Our target is a cold-shock protein from Intrasporangiaceae, or possibly one domain of it: MQATVFSHAPDGATVVVTDDGLRLSAEPSVFAASGLRFLRPGQRVSITVEGSAVTRVWIVGIGDGETIG

We start from this antibody Fv, numbered sequentially along each chain: VH: QVQLVQSGAEVKKPGASVKVSCKAFGYTFTDSVMHWVRQAPGQGLEWVGWIFPDSGLTRYAQKFQGRVTMTRDTSISTAYMELSRLRSDDTAVYYCARDSDYDYGSLDSWGQGTMVTVSS VL: DIQMTQSPSSVSASVGDRVTIACQASQYINNYLNWYQQRPGKAPQLLIYKASSLQSGVPSRFSGSGSGTDFTLTINSLQPEDFATYYCQQIQSEPFTFGGGTKLEIK

Predicted starting complex, target first:
């Protein structure tokens, strides 16, 4: 599903909001596994969710840790 | 010190539009989400929406969708909220509020508020 | 939308009293709840975030507890400057709704 990055902590902890407005959190390990170098508030991302936990984060068409913006 | 300074009070007629400004000081304007919250006289707080100043991305509460537009000018560190097709129940104080950098959704700095009065 | 119900709507108490204010969410919100204080004629100020985390500069007599749907704000040893209206806000799901407020009056 698609989401927007709301915050990205120095340790890699990430808060995203889904397109229907649901707040979800990704643990630092989820970001570390993404191959992204960093995330910025307002950035659009794709996510996988299991229960209330984000399990995967990526950016379609940007595969190796480059930033948008 | 973080400070948000809003534009002055407005009096409008039903059907008009209003644009409220919020100038940010004491932090990097593009690093934090800006929320807008309103409060009708003698009433509670109501979330209107937010803007990410860096990207210009916005989210609005559904009840305001189609009537509210949030914008910003990053060159002067200023956020704007415009509300159109005003009606008397839009009479409220409108606040801008900064989202914190340590916990999403924690509104840790607020503007002084802008009173918008809609009367015929 | 997630409705936030605060109780009581108002309370009178004396300096030195312990006051508790309740906030109930209409559905599960984890710990994504904030508390704000609004003094008369002023903007709200953040007191508590993530249900129980004290904002910097807020006196330790304020504390928050709860998770899921039921939350409390506690003020120990009430002071004259605590005369205000208190609001909870959920940030689990948009729209980020507030409780109706609790007006605290000092006897």
């Amino acid at each position: 599903m698609q989401a927007t990055v709301f915050s990205h902590a120095p340790d890699g902890a990430t808060v995203v909001v889904t397109d229907d407005g649901l707040r979800l959190s990704a643990e630092p390990s989820v970001f570390a596994a993404s191959g992204l170098r960093f995330l910025r508030p307002g950035q659009r991302v794709s996510i996988t969710v299991e229960g209330s936990a984000v399990t995967r984060v990526w950016i379609v068409g940007i595969g190796d840790g480059e930033t948008i913006g | 010190q973080v400070q948000l300074v809003q534009s002055g009070a407005e009096v409008k007629k039903p059907g008009a539009s209003v644009k409220v400004s919020c100038k940010a000081f004491g932090y990097t304007f593009t690093d934090s989400v800006m929320h807008w919250v309103r409060q009708a006289p003698g009433q509670g707080l109501e979330w209107v929406g937010w803007i990410f100043p860096d990207s210009g991305l916005t989210r609005y509460a559904q009840k305001f969708q189609g009537r509210v537009t949030m914008t910003r000018d990053t060159s002067i560190s200023t956020a704007y909220m415009e509300l159109s097709r005003l009606r008397s129940d839009d009479t409220a104080v409108y606040y801008c509020a900064r989202d914190s950098d340590y916990d999403y959704g924690s509104l840790d700095s607020w503007g002084q508020g802008t009173m918008v009065t809609v009367s015929s | 939308d997630i409705q936030m119900t605060q109780s009581p709507s108002s309370v009178s108490a004396s300096v030195g009293d312990r006051v508790t204010i309740a906030c109930q969410a209409s559905q599960y919100i984890n710990n994504y709840l904030n508390w704000y204080q609004q003094r008369p004629g002023k903007a709200p100020q953040l007191l508590i975030y993530k249900a129980s985390s004290l904002q910097s500069g807020v006196p330790s007599r304020f504390s928050g507890s709860g998770s899921g749907t039921d939350f409390t704000l506690t003020i120990n040893s009430l002071q004259p400057e605590d005369f205000a209206t208190y609001y909870c806000q959920q940030i689990q799901s948009e729209p980020f709704t507030f409780g109706g407020g609790t007006k605290l009056e000092i006897k």

Every structure and every effect on binding you meet here comes from computation, and none from experiment.

## Round 1: Heavy-chain 59

Think of heavy-chain R59S as a probable downgrade to predicted binding. The arginine, in CDR-H2, lies against target D19 and hydrogen-bonds to its backbone. We have no reliable placement for serine, but it is presumably too short to do the same. The parent sequence, our best so far, stays as it is.

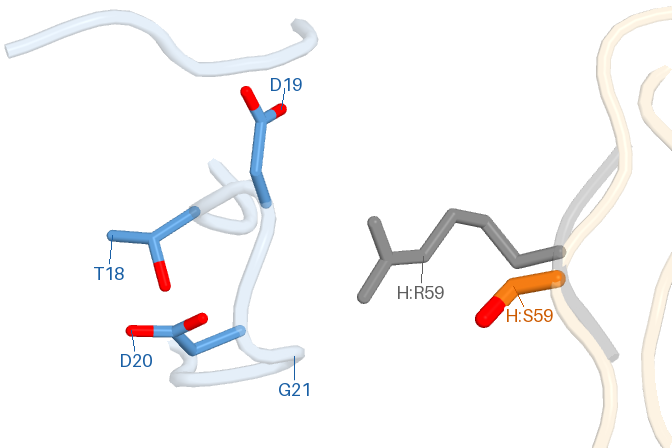
Heavy-chain R59S near target D19, with the old side chain in gray, the new one in orange and target residues in blue. The close-ups each come from a single predicted structure, whose polar contacts are dashed; a bond that most other predictions lack is treated as absent in the text.

## Round 2: Heavy-chain 52 and 54

Following heavy-chain F52W+D54Y, the complex is predicted to be less stable. In the parent's CDR-H2, F52 rests on target P41 and G42, while D54 forms a salt bridge with target R40. Tyrosine gives up that charge, and tryptophan asks for more room. Either could matter, but the variant's geometry is uncertain.

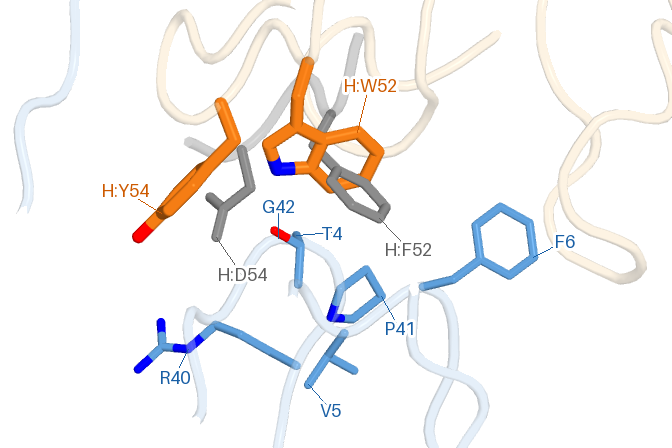
Heavy-chain F52W+D54Y with target R40, P41 and G42.

## Round 3: Heavy-chain 57, light-chain 92

With heavy-chain L57V + light-chain Q92L, modelled engagement of the target persists about unchanged, so we keep the parent. L57 leans on target T4, and Q92 hydrogen-bonds to the backbone of target R23, partly through its own backbone. The new contacts are unclear, but valine is still hydrophobic and leucine offers the same backbone, which may explain the tolerance.

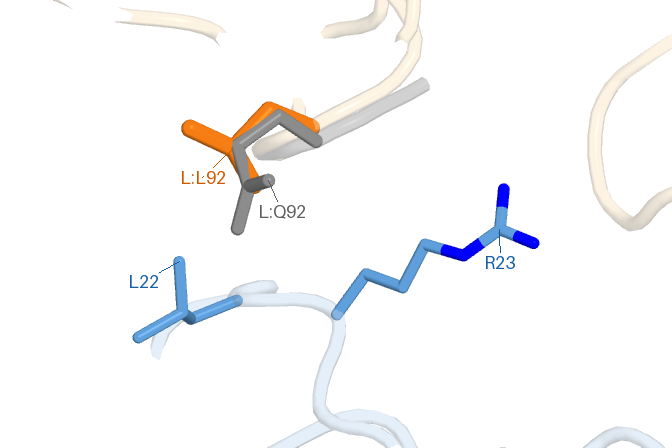
Light-chain Q92L beside target L22 and R23.

## Round 4: Heavy-chain 104, light-chain 91

Next we log heavy-chain Y104E + light-chain I91Y, and predicted affinity worsens. Y104, in CDR-H3, covers target F6, V15, V17 and R23, whereas I91 only grazes R23. Neither replacement can be placed reliably. A carboxylate seems a poor match for that largely hydrophobic patch, though the added light-chain bulk may also cost something.

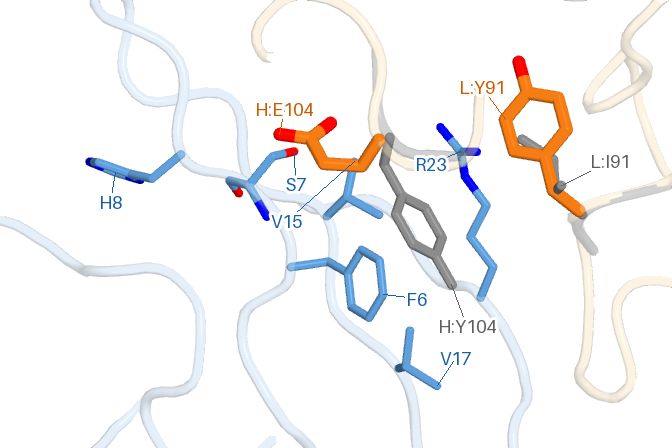
Heavy-chain Y104E + light-chain I91Y, laid onto the parent's pose, with target F6, V15, V17 and R23.

## Round 5: Heavy-chain 103

We flag heavy-chain D103Y as looser than the parent sequence in the prediction. The aspartate makes a salt bridge with target R23. Where tyrosine settles is uncertain, but a neutral ring cannot supply that pairing, so the negative charge appears useful here.

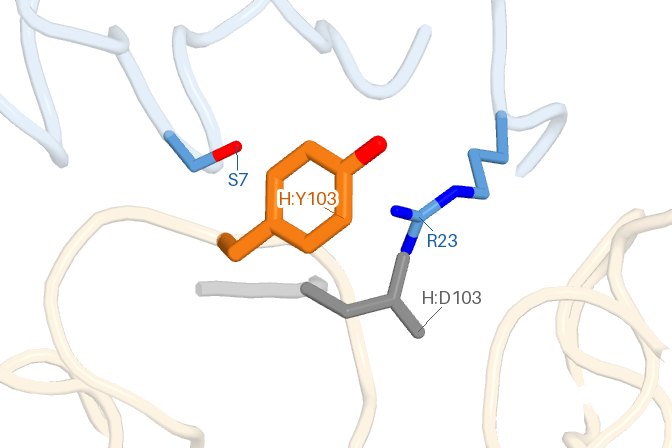
Heavy-chain D103Y with target S7 and R23.

## Round 6: Heavy-chain 54 and 104

Think of heavy-chain D54Q+Y104D as a downgrade to computed binding. We remove both the charge that pairs with target R40 and the ring over target F6, V15 and V17. Without a dependable structure we cannot divide the blame, though an acid at 104 again accompanies a loss.

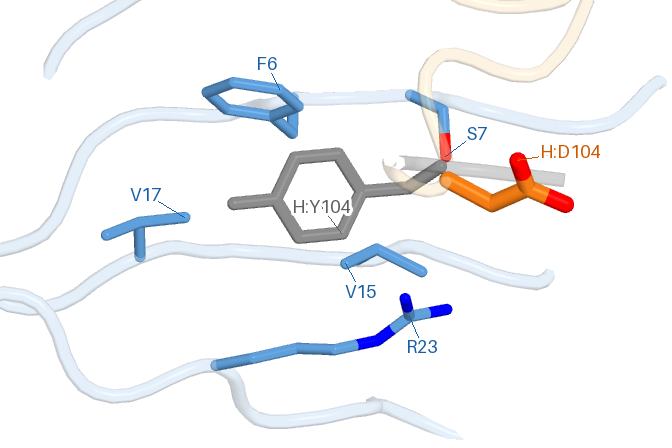
Heavy-chain Y104D, laid onto the parent's pose, with target F6, V15, V17 and R23.

## Round 7: Heavy-chain 52

Following heavy-chain F52P, the modelled complex is less stable. This time position 52 changes alone. Proline's contacts are unresolved, but it lacks the broad aromatic face that meets target P41 and G42, and it may distort the CDR-H2 backbone.

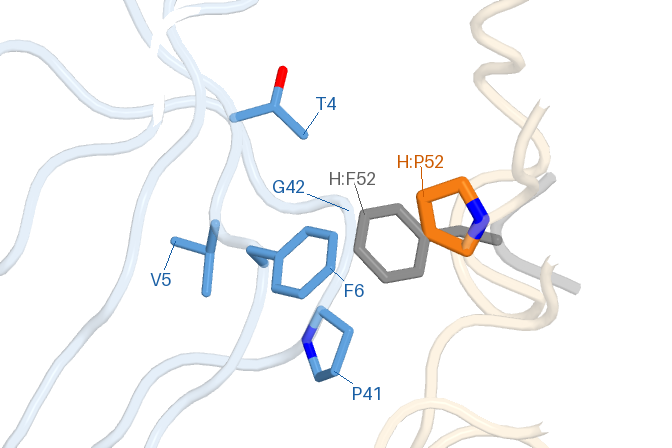
Heavy-chain F52P with target F6, P41 and G42.

## Round 8: Heavy-chain 101

Predicted engagement of the target by the heavy-chain D101G variant intensifies. The aspartate has no consistent partner on the target, and glycine merely brushes target F6 and S7. Elsewhere, light-chain I91 gains a backbone hydrogen bond with target R23. Perhaps shedding a charge, or gaining flexibility, lets CDR-H3 and its neighbours settle better. We carry D101G into the parent sequence.

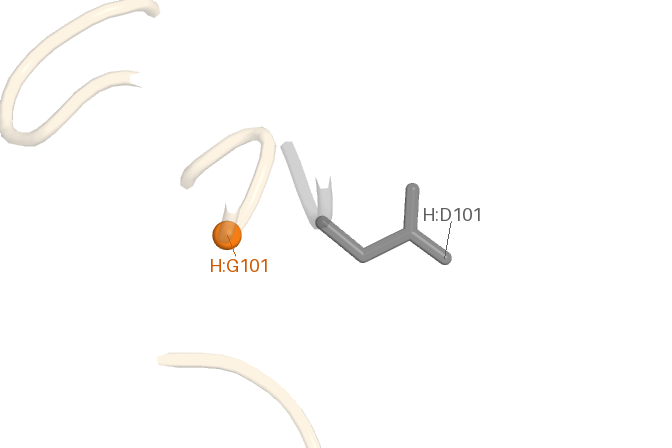
Heavy-chain D101G, with the old binder laid onto the new pose and no target residue close enough to draw.

## Round 9: Heavy-chain 52 and 103

We log heavy-chain F52Q+D103F, and computed affinity worsens sharply. The ring against target P41 and G42 becomes a polar amide, and the acid paired with target R23 becomes hydrophobic. The resulting arrangement is unclear, but each position has already proved sensitive alone, so both may contribute.

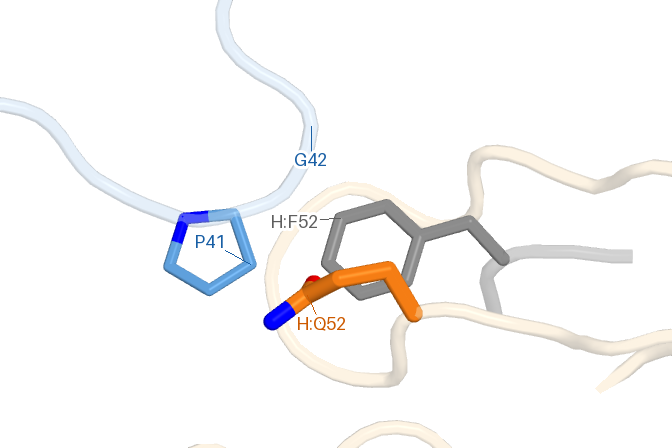
Heavy-chain F52Q with target P41 and G42.

## Round 10: Light-chain 92

Light-chain Q92W gets flagged as far looser than the parent in the model. Glutamine here ties CDR-L3 to the backbone of target R23. We cannot place the tryptophan with confidence. Since leucine is tolerated in round 3, the likelier trouble is a bulky ring disturbing the close approach of the two backbones.

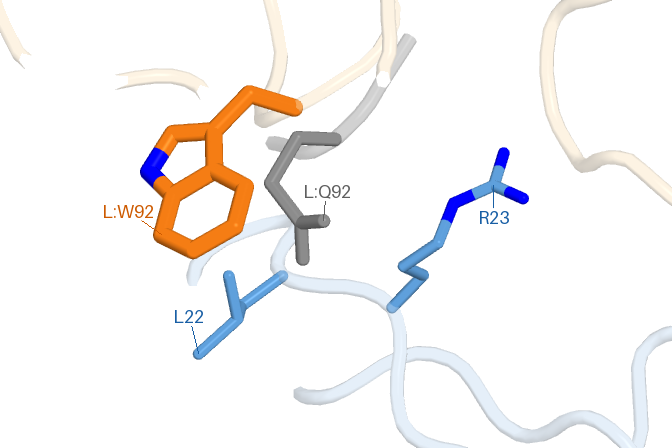
Light-chain Q92W with target L22 and R23.

## Round 11: Light-chain 92 and 93

Think of light-chain Q92L+S93A as a downgrade to expected binding. In the parent, S93 sits against target L22, next to the bonds between Q92 and target R23. The variant's contacts are uncertain. Round 3 makes alanine the tempting suspect, but Q92L now has a different partner substitution and a different parent, so we cannot be sure.

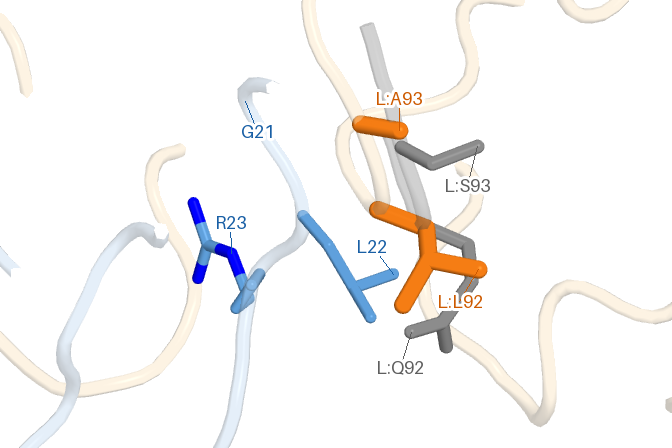
Light-chain Q92L+S93A along target G21, L22 and R23.

## Round 12: Light-chain 93 and 96

Following light-chain S93R+F96L, the complex is predicted to be far more stable. Arginine keeps the contact with target L22 and adds a salt bridge to target D20. Position 96 makes no sustained target contact with either side chain, so any effect there is probably indirect.

There are apparent costs: heavy-chain Y104 and light-chain I91 lose their backbone hydrogen bonds with target R23, and light-chain K50 brings a like charge near that arginine. The new salt bridge is an attractive explanation for the gain, but neither substitution is tested alone. Both join the parent sequence.

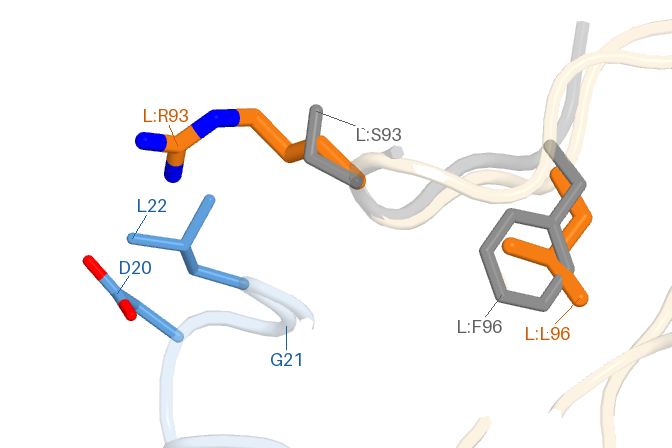
Light-chain S93R+F96L with target D20, G21 and L22.

## Round 13: Heavy-chain 99, light-chain 93

With heavy-chain D99W + light-chain R93Y, modelled engagement wanes steeply. D99 only skims target F6, and tryptophan may not fit there. Tyrosine, meanwhile, cannot keep the salt bridge to target D20. Both explanations are guesses, as no trustworthy structure emerges.

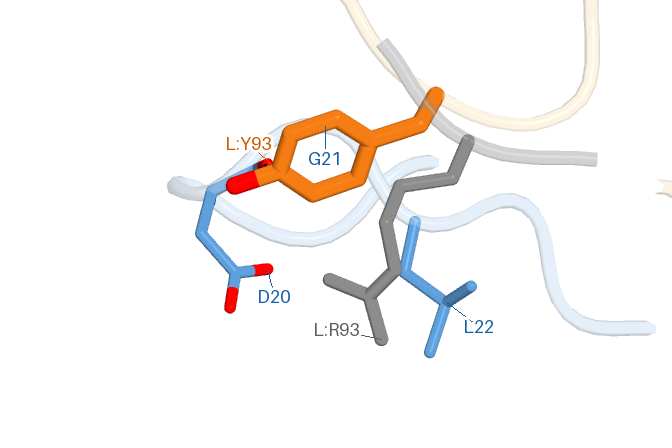
Light-chain R93Y with target D20, G21 and L22.

## Round 14: Heavy-chain 52, light-chain 93

We log heavy-chain F52W + light-chain R93N, and expected affinity worsens. Tryptophan meets the same target residues that F52 now does: T4, F6, P41 and G42. Asparagine loses the salt bridge and only lightly touches target D20, G21 and L22. The visible loss is at 93, but an unchanged set of neighbours does not prove that tryptophan fits equally well.

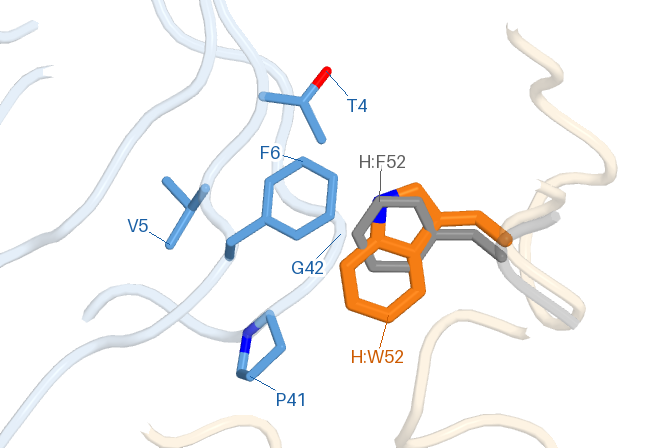
Heavy-chain F52W with target T4, F6, P41 and G42.

## Round 15: Heavy-chain 59, light-chain 93

We flag heavy-chain R59F + light-chain R93E as predicted to be far looser than the parent. R59 now hydrogen-bonds to the backbone of target T18 and D19, which a phenylalanine side chain cannot do. Glutamate reverses the charge facing target D20. Their positions are unresolved, but lost bonds and repulsion from this acidic loop are both plausible.

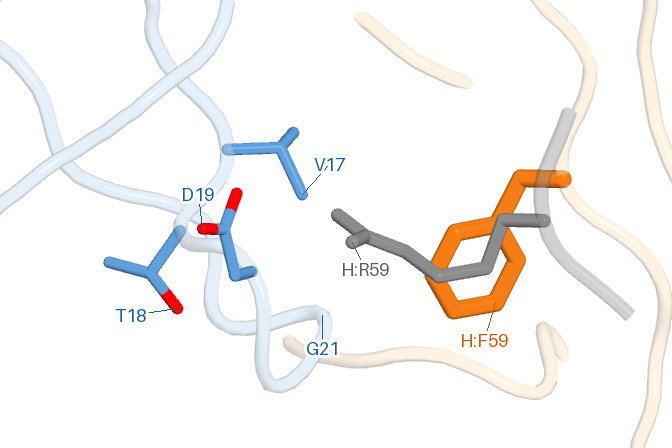
Heavy-chain R59F with target T18 and D19.

## Round 16: Heavy-chain 102, light-chain 93

Think of heavy-chain Y102R + light-chain R93S as an upgrade to predicted binding. Where Y102 hardly reaches target S7, R102 makes a backbone hydrogen bond with it. The restored serine at 93 gives up target D20 and L22 and just brushes G21.

So the design improves without the D20 salt bridge. R102 may more than compensate, or light-chain F96L may matter more in round 12 than its contacts suggest. We carry both of this round's substitutions forward.

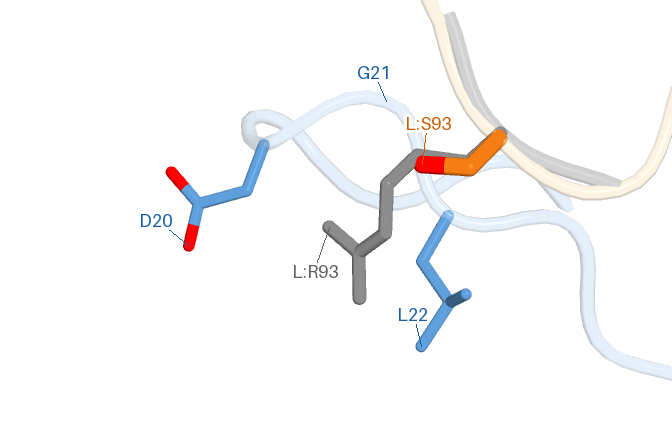
Light-chain R93S with target D20, G21 and L22.

## Round 17: Heavy-chain 101

Following heavy-chain G101F, the computed complex is far less stable. Like glycine, phenylalanine makes only glancing contact with target F6 and S7. Meanwhile, heavy-chain R102 loses its bond with target S7, and light-chain Y32 loses a hydrogen bond to target R23. The ring seems to unsettle the surrounding loops, which fits a preference for smallness or flexibility here. We keep glycine.

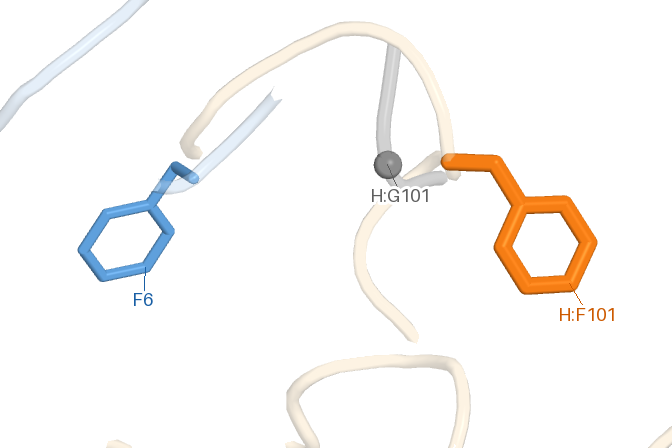
Heavy-chain G101F near target F6.

## The resulting design

Our best design comes from round 16, and it is predicted to bind far better than the start. It carries heavy-chain D101G+Y102R and light-chain F96L: VH: QVQLVQSGAEVKKPGASVKVSCKAFGYTFTDSVMHWVRQAPGQGLEWVGWIFPDSGLTRYAQKFQGRVTMTRDTSISTAYMELSRLRSDDTAVYYCARDSGRDYGSLDSWGQGTMVTVSS VL: DIQMTQSPSSVSASVGDRVTIACQASQYINNYLNWYQQRPGKAPQLLIYKASSLQSGVPSRFSGSGSGTDFTLTINSLQPEDFATYYCQQIQSEPLTFGGGTKLEIK

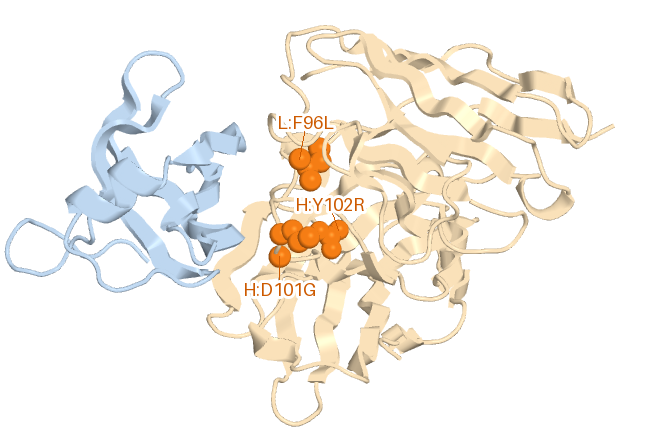
The whole final complex, with the target in pale blue, the binder in pale orange and side chains that differ from the start as orange spheres.

So what does this target want? Within a moderately confident interface, the predictions favor hydrophobic cover for target F6, supplied by heavy-chain V33, W50, F52 and Y104. Around it, they favor an acid at heavy-chain 103 for target R23, and probably arginine at heavy-chain 59 for the backbone of target T18 and D19. Light-chain Y32 also holds target R23, while light-chain Q92 and E94 pair backbone to backbone with target R23 and G21.

Glycine at heavy-chain 101 is the one gain we can assign to a single substitution. Arginine at heavy-chain 102 and leucine at light-chain 96 are supported only in combinations, and light-chain 93 can be serine or arginine, depending on its company.

The predictions argue against large rings at heavy-chain 101 or light-chain 92, against losing the ring at heavy-chain 52 or the charge at heavy-chain 103, and, from paired substitutions, against putting an acid at heavy-chain 104 over the target's hydrophobic patch.